Shaping a minibinder against a DUF3168 domain

An arginine on a surface loop lends a long, positively charged side chain to this site on a DUF3168 domain-containing protein from Nitratidesulfovibrio. Nearby lie a phenylalanine, prolines and one face of a helix. All structures and binding changes described here come from a computational model, and none is measured.

The target sequence: MSGVDFEQVMQAALAADAGVAGIVSRRIFPLSAPKGAPLPFITYQRVSGAPEAVLDGDAPCERISIQIDAWAKTYAEAKRLAKAVRGVMTGAEFAAELDEDRDLSDEEARVCRVSMDFIVWA

The starting 67-residue minibinder: SREERELRRAIERYAERFAERRRRAGGGPLDQVDTAIAINLAMARELLAEGDYELVRSYLAELAELL

The two are predicted to dock like this:
């Protein structure tokens, strides 16, 4: 499990947040969701990039770039889910910076996605 | 329960396949797929302990696709 500690902490924090859990329950998946997973759900993945150690001397501080996608049947639902996720990530535990977001919705196919890129120093 | 035991055995079968995959790769750093497998196994175990068997099945379904 070495190298996945941040992802596990983040997944636990998202699952513990009442706003997020009230929308997706525990449907929070690394990389991809299982086929047929009921909407709404969250997927996430670490975006490629070099870890960066700071020079404070005691412990390295890693710059983590992570993509979190909020998936739902409608655009409004996806945006509500994305807002809940953003609240957790930018709050005190992670103090993440939202670097970019993208609305990747196809309401005809009834699959809407808001994709968010966060920067976290862990 | 019977369902708990069946799900536990399924989790352990995937854990063994993951360990074999890791041995064949020489035990190097986890790539993105290996990371997803490791997290899905951890979540399946946690959800099994909490009794959320339908969610365990969701994580097992993803493991079947990854492995």

The binder's second helix lies across target V4, E7, Q11, P30 and L31 and offers E46 to the arginine, R26. Its third helix meets target R26, F29 and the loop from S32 to K35. Each step alters the incumbent, the best design so far, and is judged against it. Changed residues always belong to the binder, and the partners they contact belong to the target.

The first step makes V33A and E46F in the second helix. In a word, the prediction is worse. V33 only grazes target L31, while E46 forms a salt bridge with R26 that phenylalanine cannot make. Losing that charge pair is a plausible cause, but the variant has no reliable pose to inspect, and the starting design stays.

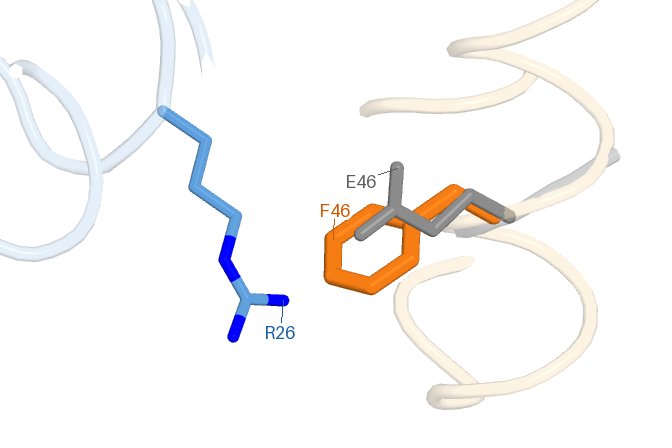
E46F beside target R26, with the old side chain gray, the new one orange and target residues blue. These views use one predicted model apiece and draw its polar contacts as dashes; the text follows the consensus of the predictions, so the two can differ.

Next come I39L in the second helix and S58L in the third. This variant is predicted to engage the target far more strongly. L39 keeps isoleucine's packing on V4, E7 and P30 and adds Y44. Where serine hardly reached P34, L58 rests against R27, F29 and P38. Binder Y59 loses its hydrogen bond to Q11, but the extra nonpolar contact seems to outweigh this. The leucines share the credit, and both carry forward.

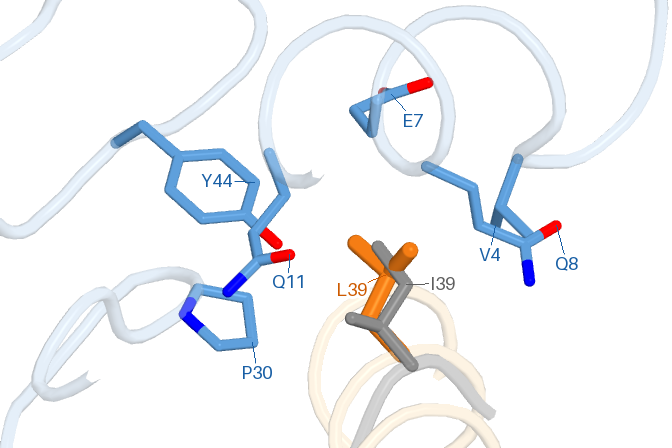
I39L among target V4, E7, Q8, Q11, P30 and Y44.

For A36Y with E65D, the computed consequence for complex formation is a large loss. A36 sits against target P30 and L31, where a tyrosine ring may not fit. E65, near the end of the third helix, packs on P34 and K35 and hydrogen-bonds to the K35 backbone, which the shorter aspartate may not reach. No dependable pose emerges to test either idea.

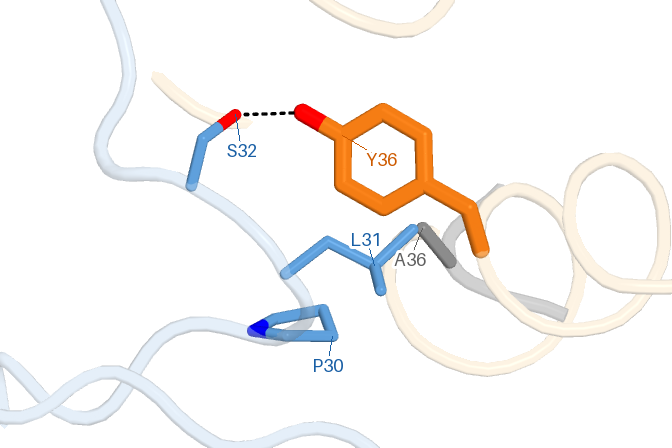
A36Y beside target P30, L31 and S32.

Y59Q comes alone, in the third helix, and the modelled verdict is stabilizing for binding. Glutamine gives up tyrosine's hydrogen bonds to the R26 and I28 backbone but still packs on F29. Binder M43 moves from Q11 onto I28 and F29, and binder L55 also reaches F29, while A36 loses P30 and L58 loses R27. Removing the ring perhaps lets its neighbours settle around the target's phenylalanine. Q59 joins the incumbent.

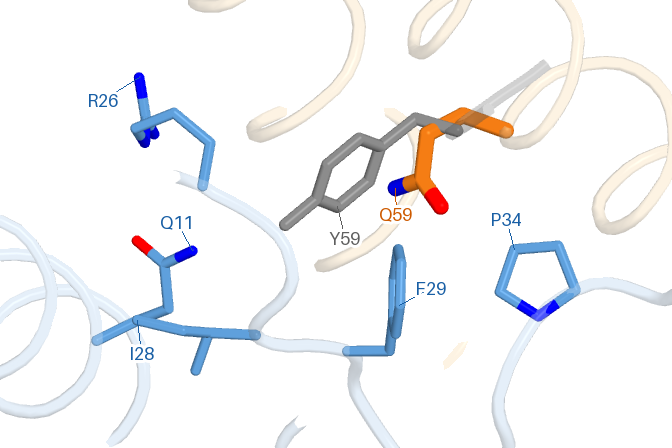
Y59Q with target Q11, R26, I28, F29 and P34.

With N40D and E62K, predicted affinity rises above the incumbent's. D40 packs on P30 just as asparagine did. In the third helix, E62 hydrogen-bonded to S32, whereas K62 bonds to the backbone of P30 and S32, still touching P34. Lysine's amino group suits backbone carbonyl oxygens, which may explain the gain, though neither change is tested alone. Binder A36 regains P30, and both changes are kept.

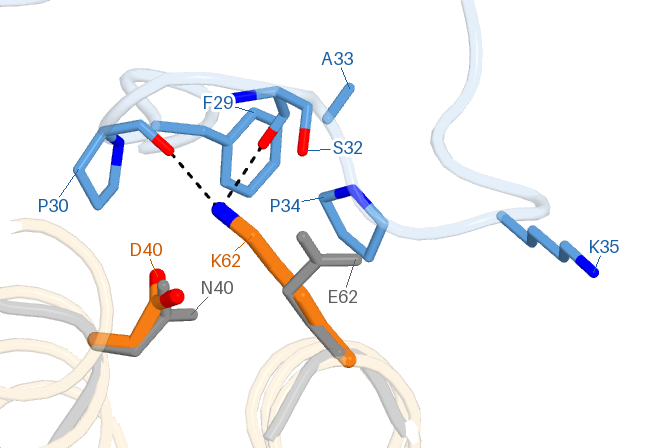
E62K and N40D near target F29, P30, S32 and P34.

L39A with L47R is, in short, predicted to be much worse. L39 now spans target V4, E7, Q8, P30 and Y44, a patch alanine is too small to cover. L47 packs against R26, so arginine there would bring like charges together. Either could account for the lack of a credible pose.

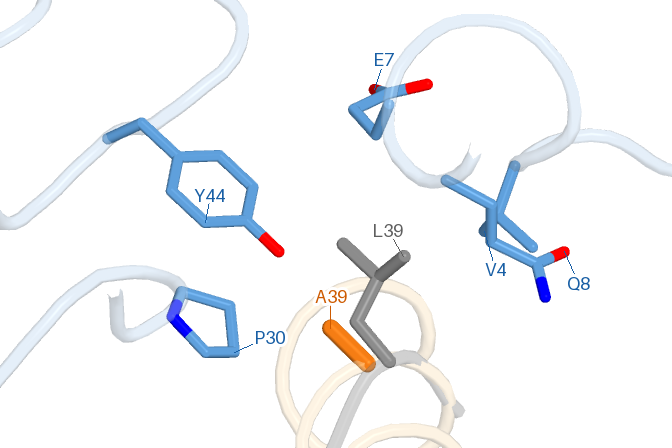
L39A laid onto the earlier design's pose, with target V4, E7, Q8, P30 and Y44.

The variant carrying L30M and E46R is expected to engage the target far more weakly. Binder L30 lies in a loop and merely brushes V4. E46R trades the salt bridge to R26 for likely repulsion, making it the more natural suspect, although the model cannot place this variant with confidence.

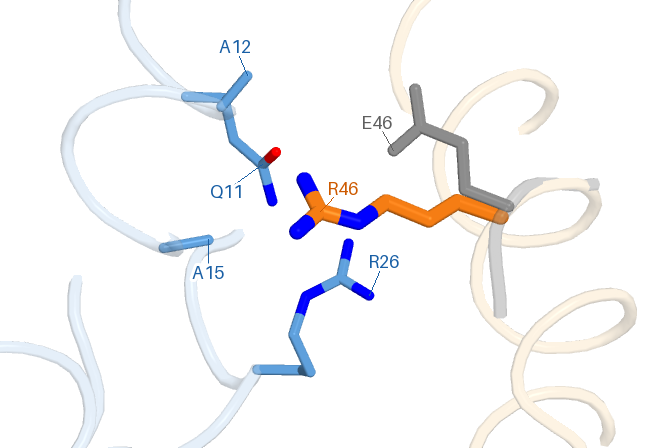
E46R laid onto the earlier design's pose, near target Q11, A12, A15 and R26.

Pairing L30Q with K62R brings a large predicted loss in complex formation. Glutamine makes the peripheral loop position polar. Arginine preserves the charge of K62, but its broad, flat tip may not fit the P30 and S32 backbone as lysine's does. Without a trustworthy pose, that remains conjecture.

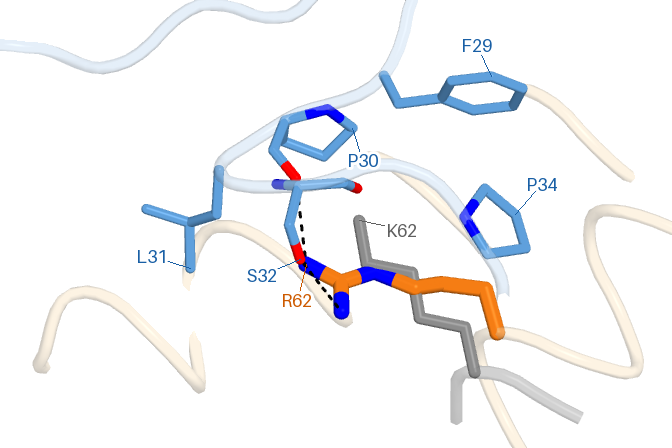
K62R beside target F29, P30, L31, S32 and P34.

On M43T with E46V, the computed verdict is strongly destabilizing. Methionine packed on I28 and F29, whereas the short threonine hydrogen-bonds to Q11 instead. V46 scarcely meets R26, and its salt bridge is gone. The new hydrogen bond appears to be poor compensation. Both replacements also branch at the beta carbon, which helices generally disfavor.

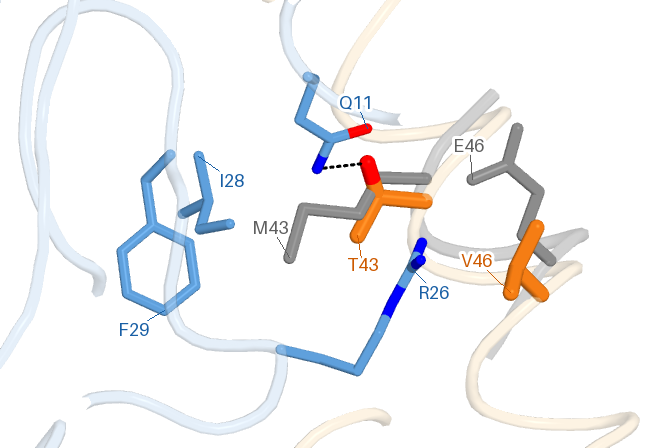
M43T and E46V with target Q11, R26, I28 and F29.

With L39F and M43H, predicted affinity sinks far below the incumbent's. F39 keeps P30 and meets Q11 but leaves V4, E7, Q8 and Y44. H43 retains F29 and bonds to the R26 backbone, giving up I28. The pose shifts, and binder Q32, D40 and L55 lose contacts with Q45, P30 and R26, respectively. Rigid rings seem to fit less well here than the flexible aliphatic chains they replace.

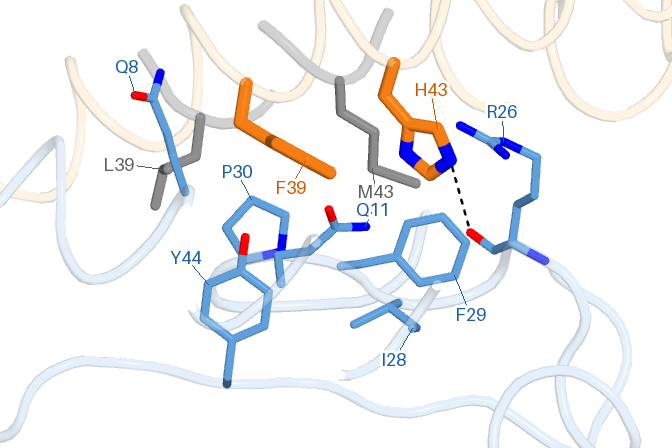
L39F and M43H among target Q8, Q11, R26, I28, F29, P30 and Y44.

The forecast for L47W with E50Q, late in the second helix, is simply much worse. Tryptophan packs on R26 as leucine did, but Q50 reduces a salt bridge with R26 to a hydrogen bond. Binder E46 loses its bridge too. Although binder D52 gains one and M43 reaches P30, the rearranged charges probably hold the arginine less well.

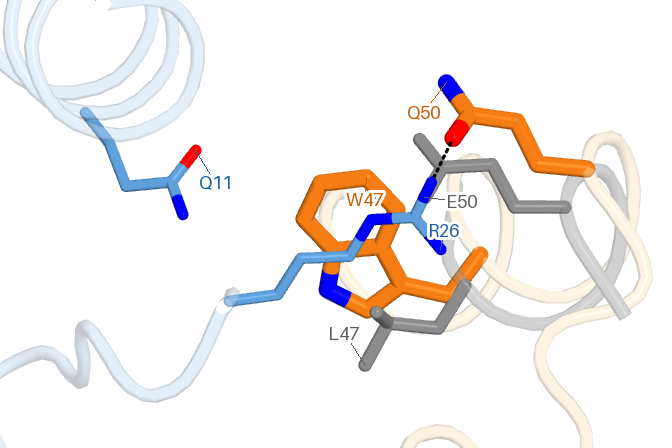
L47W and E50Q with target Q11 and R26.

The A36V and L58E variant is modelled as engaging the target far less strongly. V36 keeps P30 and L31. E58 keeps P34 and G36, where L58 now rests, and adds a hydrogen bond to the G36 backbone. The losses lie elsewhere: binder Q32 leaves L31, E50 loses its bridge to R26, and L55 leaves R26. Extra bulk at 36 or a partly buried charge at 58 may disturb the wider fit.

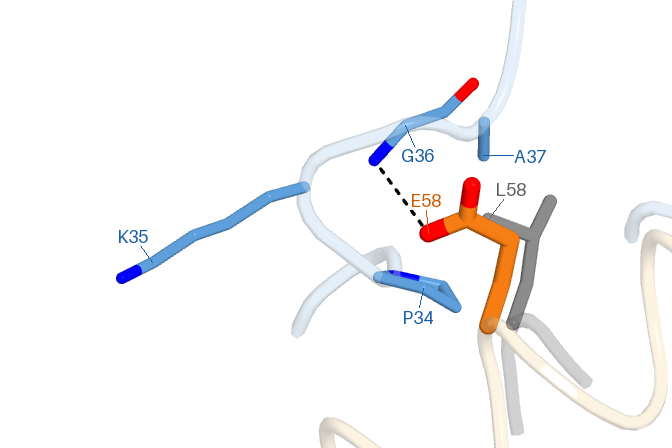
L58E beside target P34, K35, G36 and A37.

For L39Q with K62R, the expected effect on complex formation is a heavy loss, with no reliable pose. Glutamine puts a polar amide where leucine covers V4, P30 and Y44, and arginine again replaces the lysine bonded to the target's backbone. K62R has now appeared in two poor variants, but never alone.

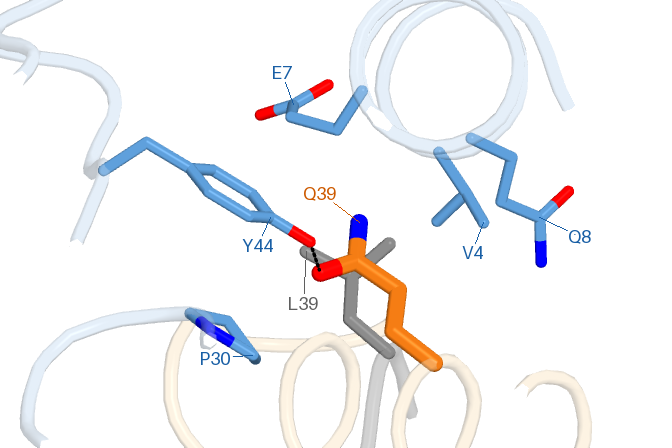
L39Q among target V4, E7, Q8, P30 and Y44.

L58E with K62N is judged sharply destabilizing for predicted binding. Glutamate again replaces the leucine lying on P34 and G36, and asparagine is probably too short to reproduce lysine's bonds to P30 and S32. Both changes affect the third helix's hold on the same loop, and the model finds no convincing pose.

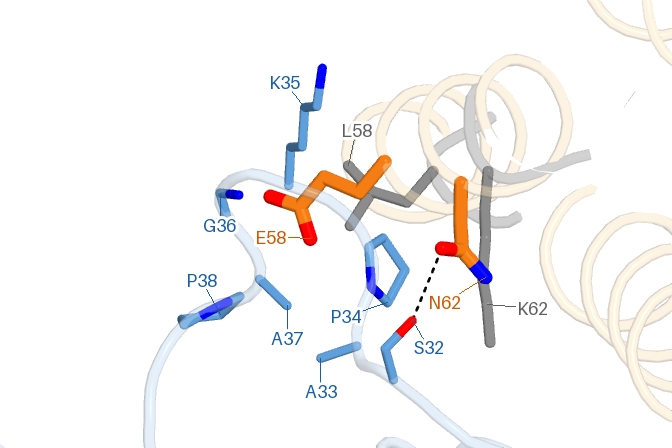
K62N and L58E along the target loop from S32 to P38.

With E50F and E65R, computed affinity falls well below the incumbent's. E50 pairs with R26, and E65 now pairs with K35. Phenylalanine removes the former charge and arginine reverses the latter, so neither salt bridge could survive. This variant's placement is too uncertain to show more.

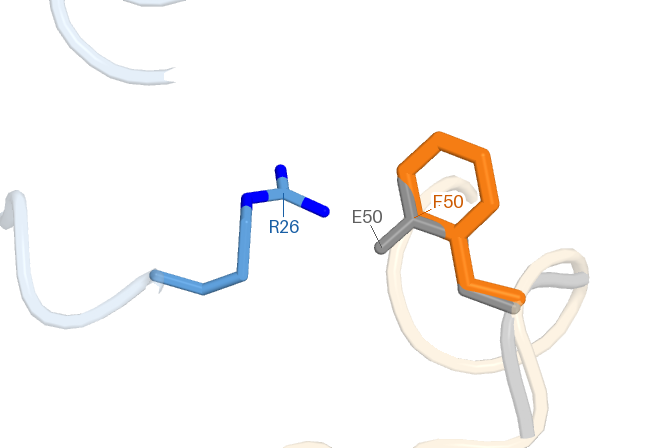
E50F laid onto the earlier design's pose, beside target R26.

One word covers the prediction for L47F with E50D: worse. F47 still packs on R26, and D50 keeps the salt bridge, which may be why the loss is smaller than with L47W and E50Q. Binder L55 loses F29, while E65 gains a hydrogen bond to the K35 backbone. These contacts do not clearly explain the decline.

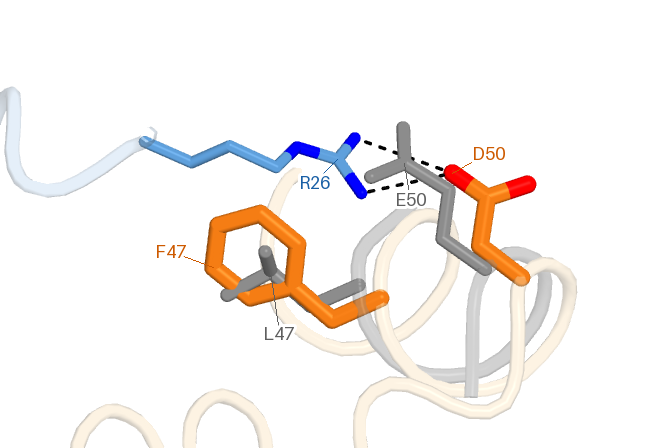
L47F and E50D beside target R26.

The M43I and L47R variant is predicted to hold the target much more weakly. Isoleucine is nonpolar but shorter and more branched than methionine, so it may miss I28 and F29. Arginine again puts a positive charge next to R26. No dependable pose separates these effects.

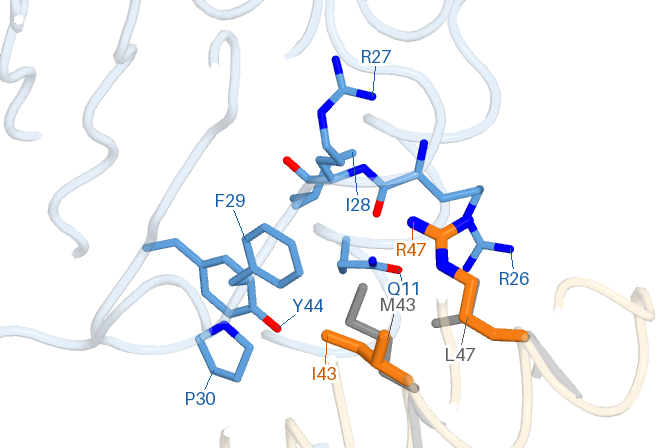
M43I and L47R laid onto the earlier design's pose, near target Q11, R26, I28, F29 and P30.

L58F with Q59R costs a great deal in modelled complex formation. L58 lies on P34 and G36, and Q59 on F29. Enlarging both may crowd the third helix against the target, consistent with the earlier gain from shrinking position 59, but there is no credible pose to confirm it.

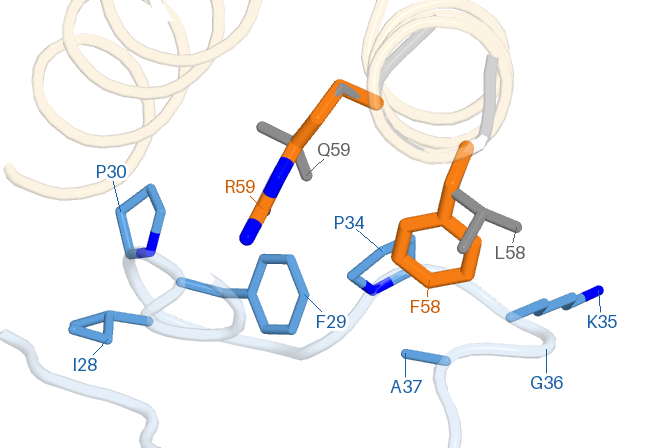
L58F and Q59R laid onto the earlier design's pose, near target F29, P30, P34 and G36.

For A42V, in the second helix, the predicted verdict is roughly neutral for binding. Alanine only skims target Q8, and valine packs against it. This small added contact brings no clear benefit, so the incumbent stays.

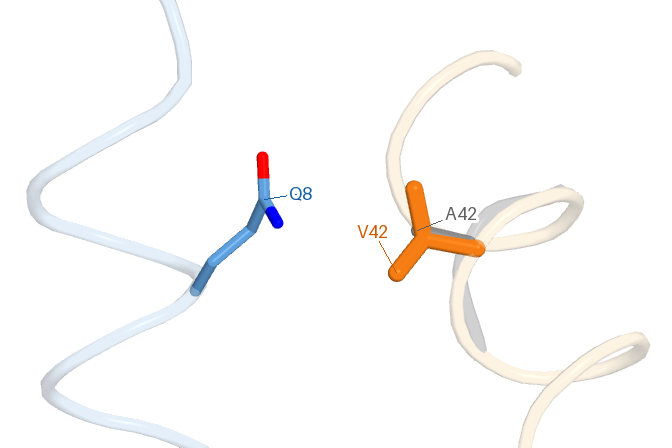
A42V beside target Q8.

The best design therefore carries I39L, N40D, S58L, Y59Q and E62K. It has a confidently modelled interface and is predicted to bind far better than the starting design.

Its sequence: SREERELRRAIERYAERFAERRRRAGGGPLDQVDTAIALDLAMARELLAEGDYELVRLQLAKLAELL

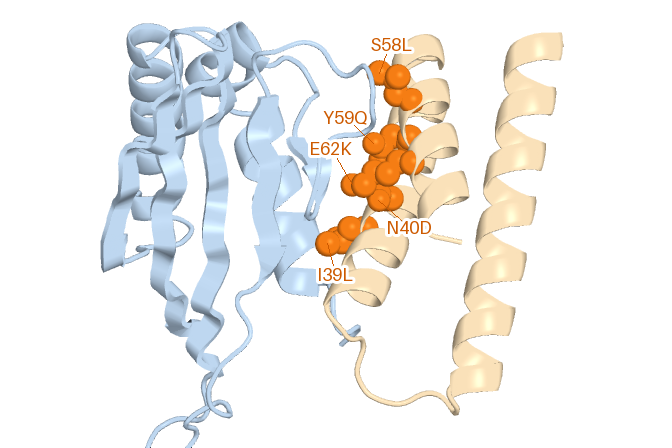
The final complex, with the target pale blue, the binder pale orange and side chains that differ from the start shown as orange spheres.

The predictions favor a binder that surrounds target R26 with glutamates at 46 and 50 and leucines at 47 and 55. They favor leucine at 39 for the V4, P30 and Y44 patch, alanine at 36 against P30 and L31, and methionine at 43 on I28 and F29. On the third helix, glutamine is preferred to tyrosine at 59 beside F29. The target's loop is best met by leucine at 58, lysine at 62 for the backbone of P30 and S32, and glutamate at 65 for K35. Binder Q32, T35 and D40 complete the interface, and position 42 accepts alanine or valine.

Most changes came in pairs, so the individual warnings are inferences. The predictions discourage removing acids or adding positive charge near R26, reversing the charge facing K35, shrinking or making polar the side chains at 39 and 43, and placing rings at 36, 39, 43 or 58. Above all, they favor nonpolar side chains sized to their patch, even where a replacement offers a new hydrogen bond.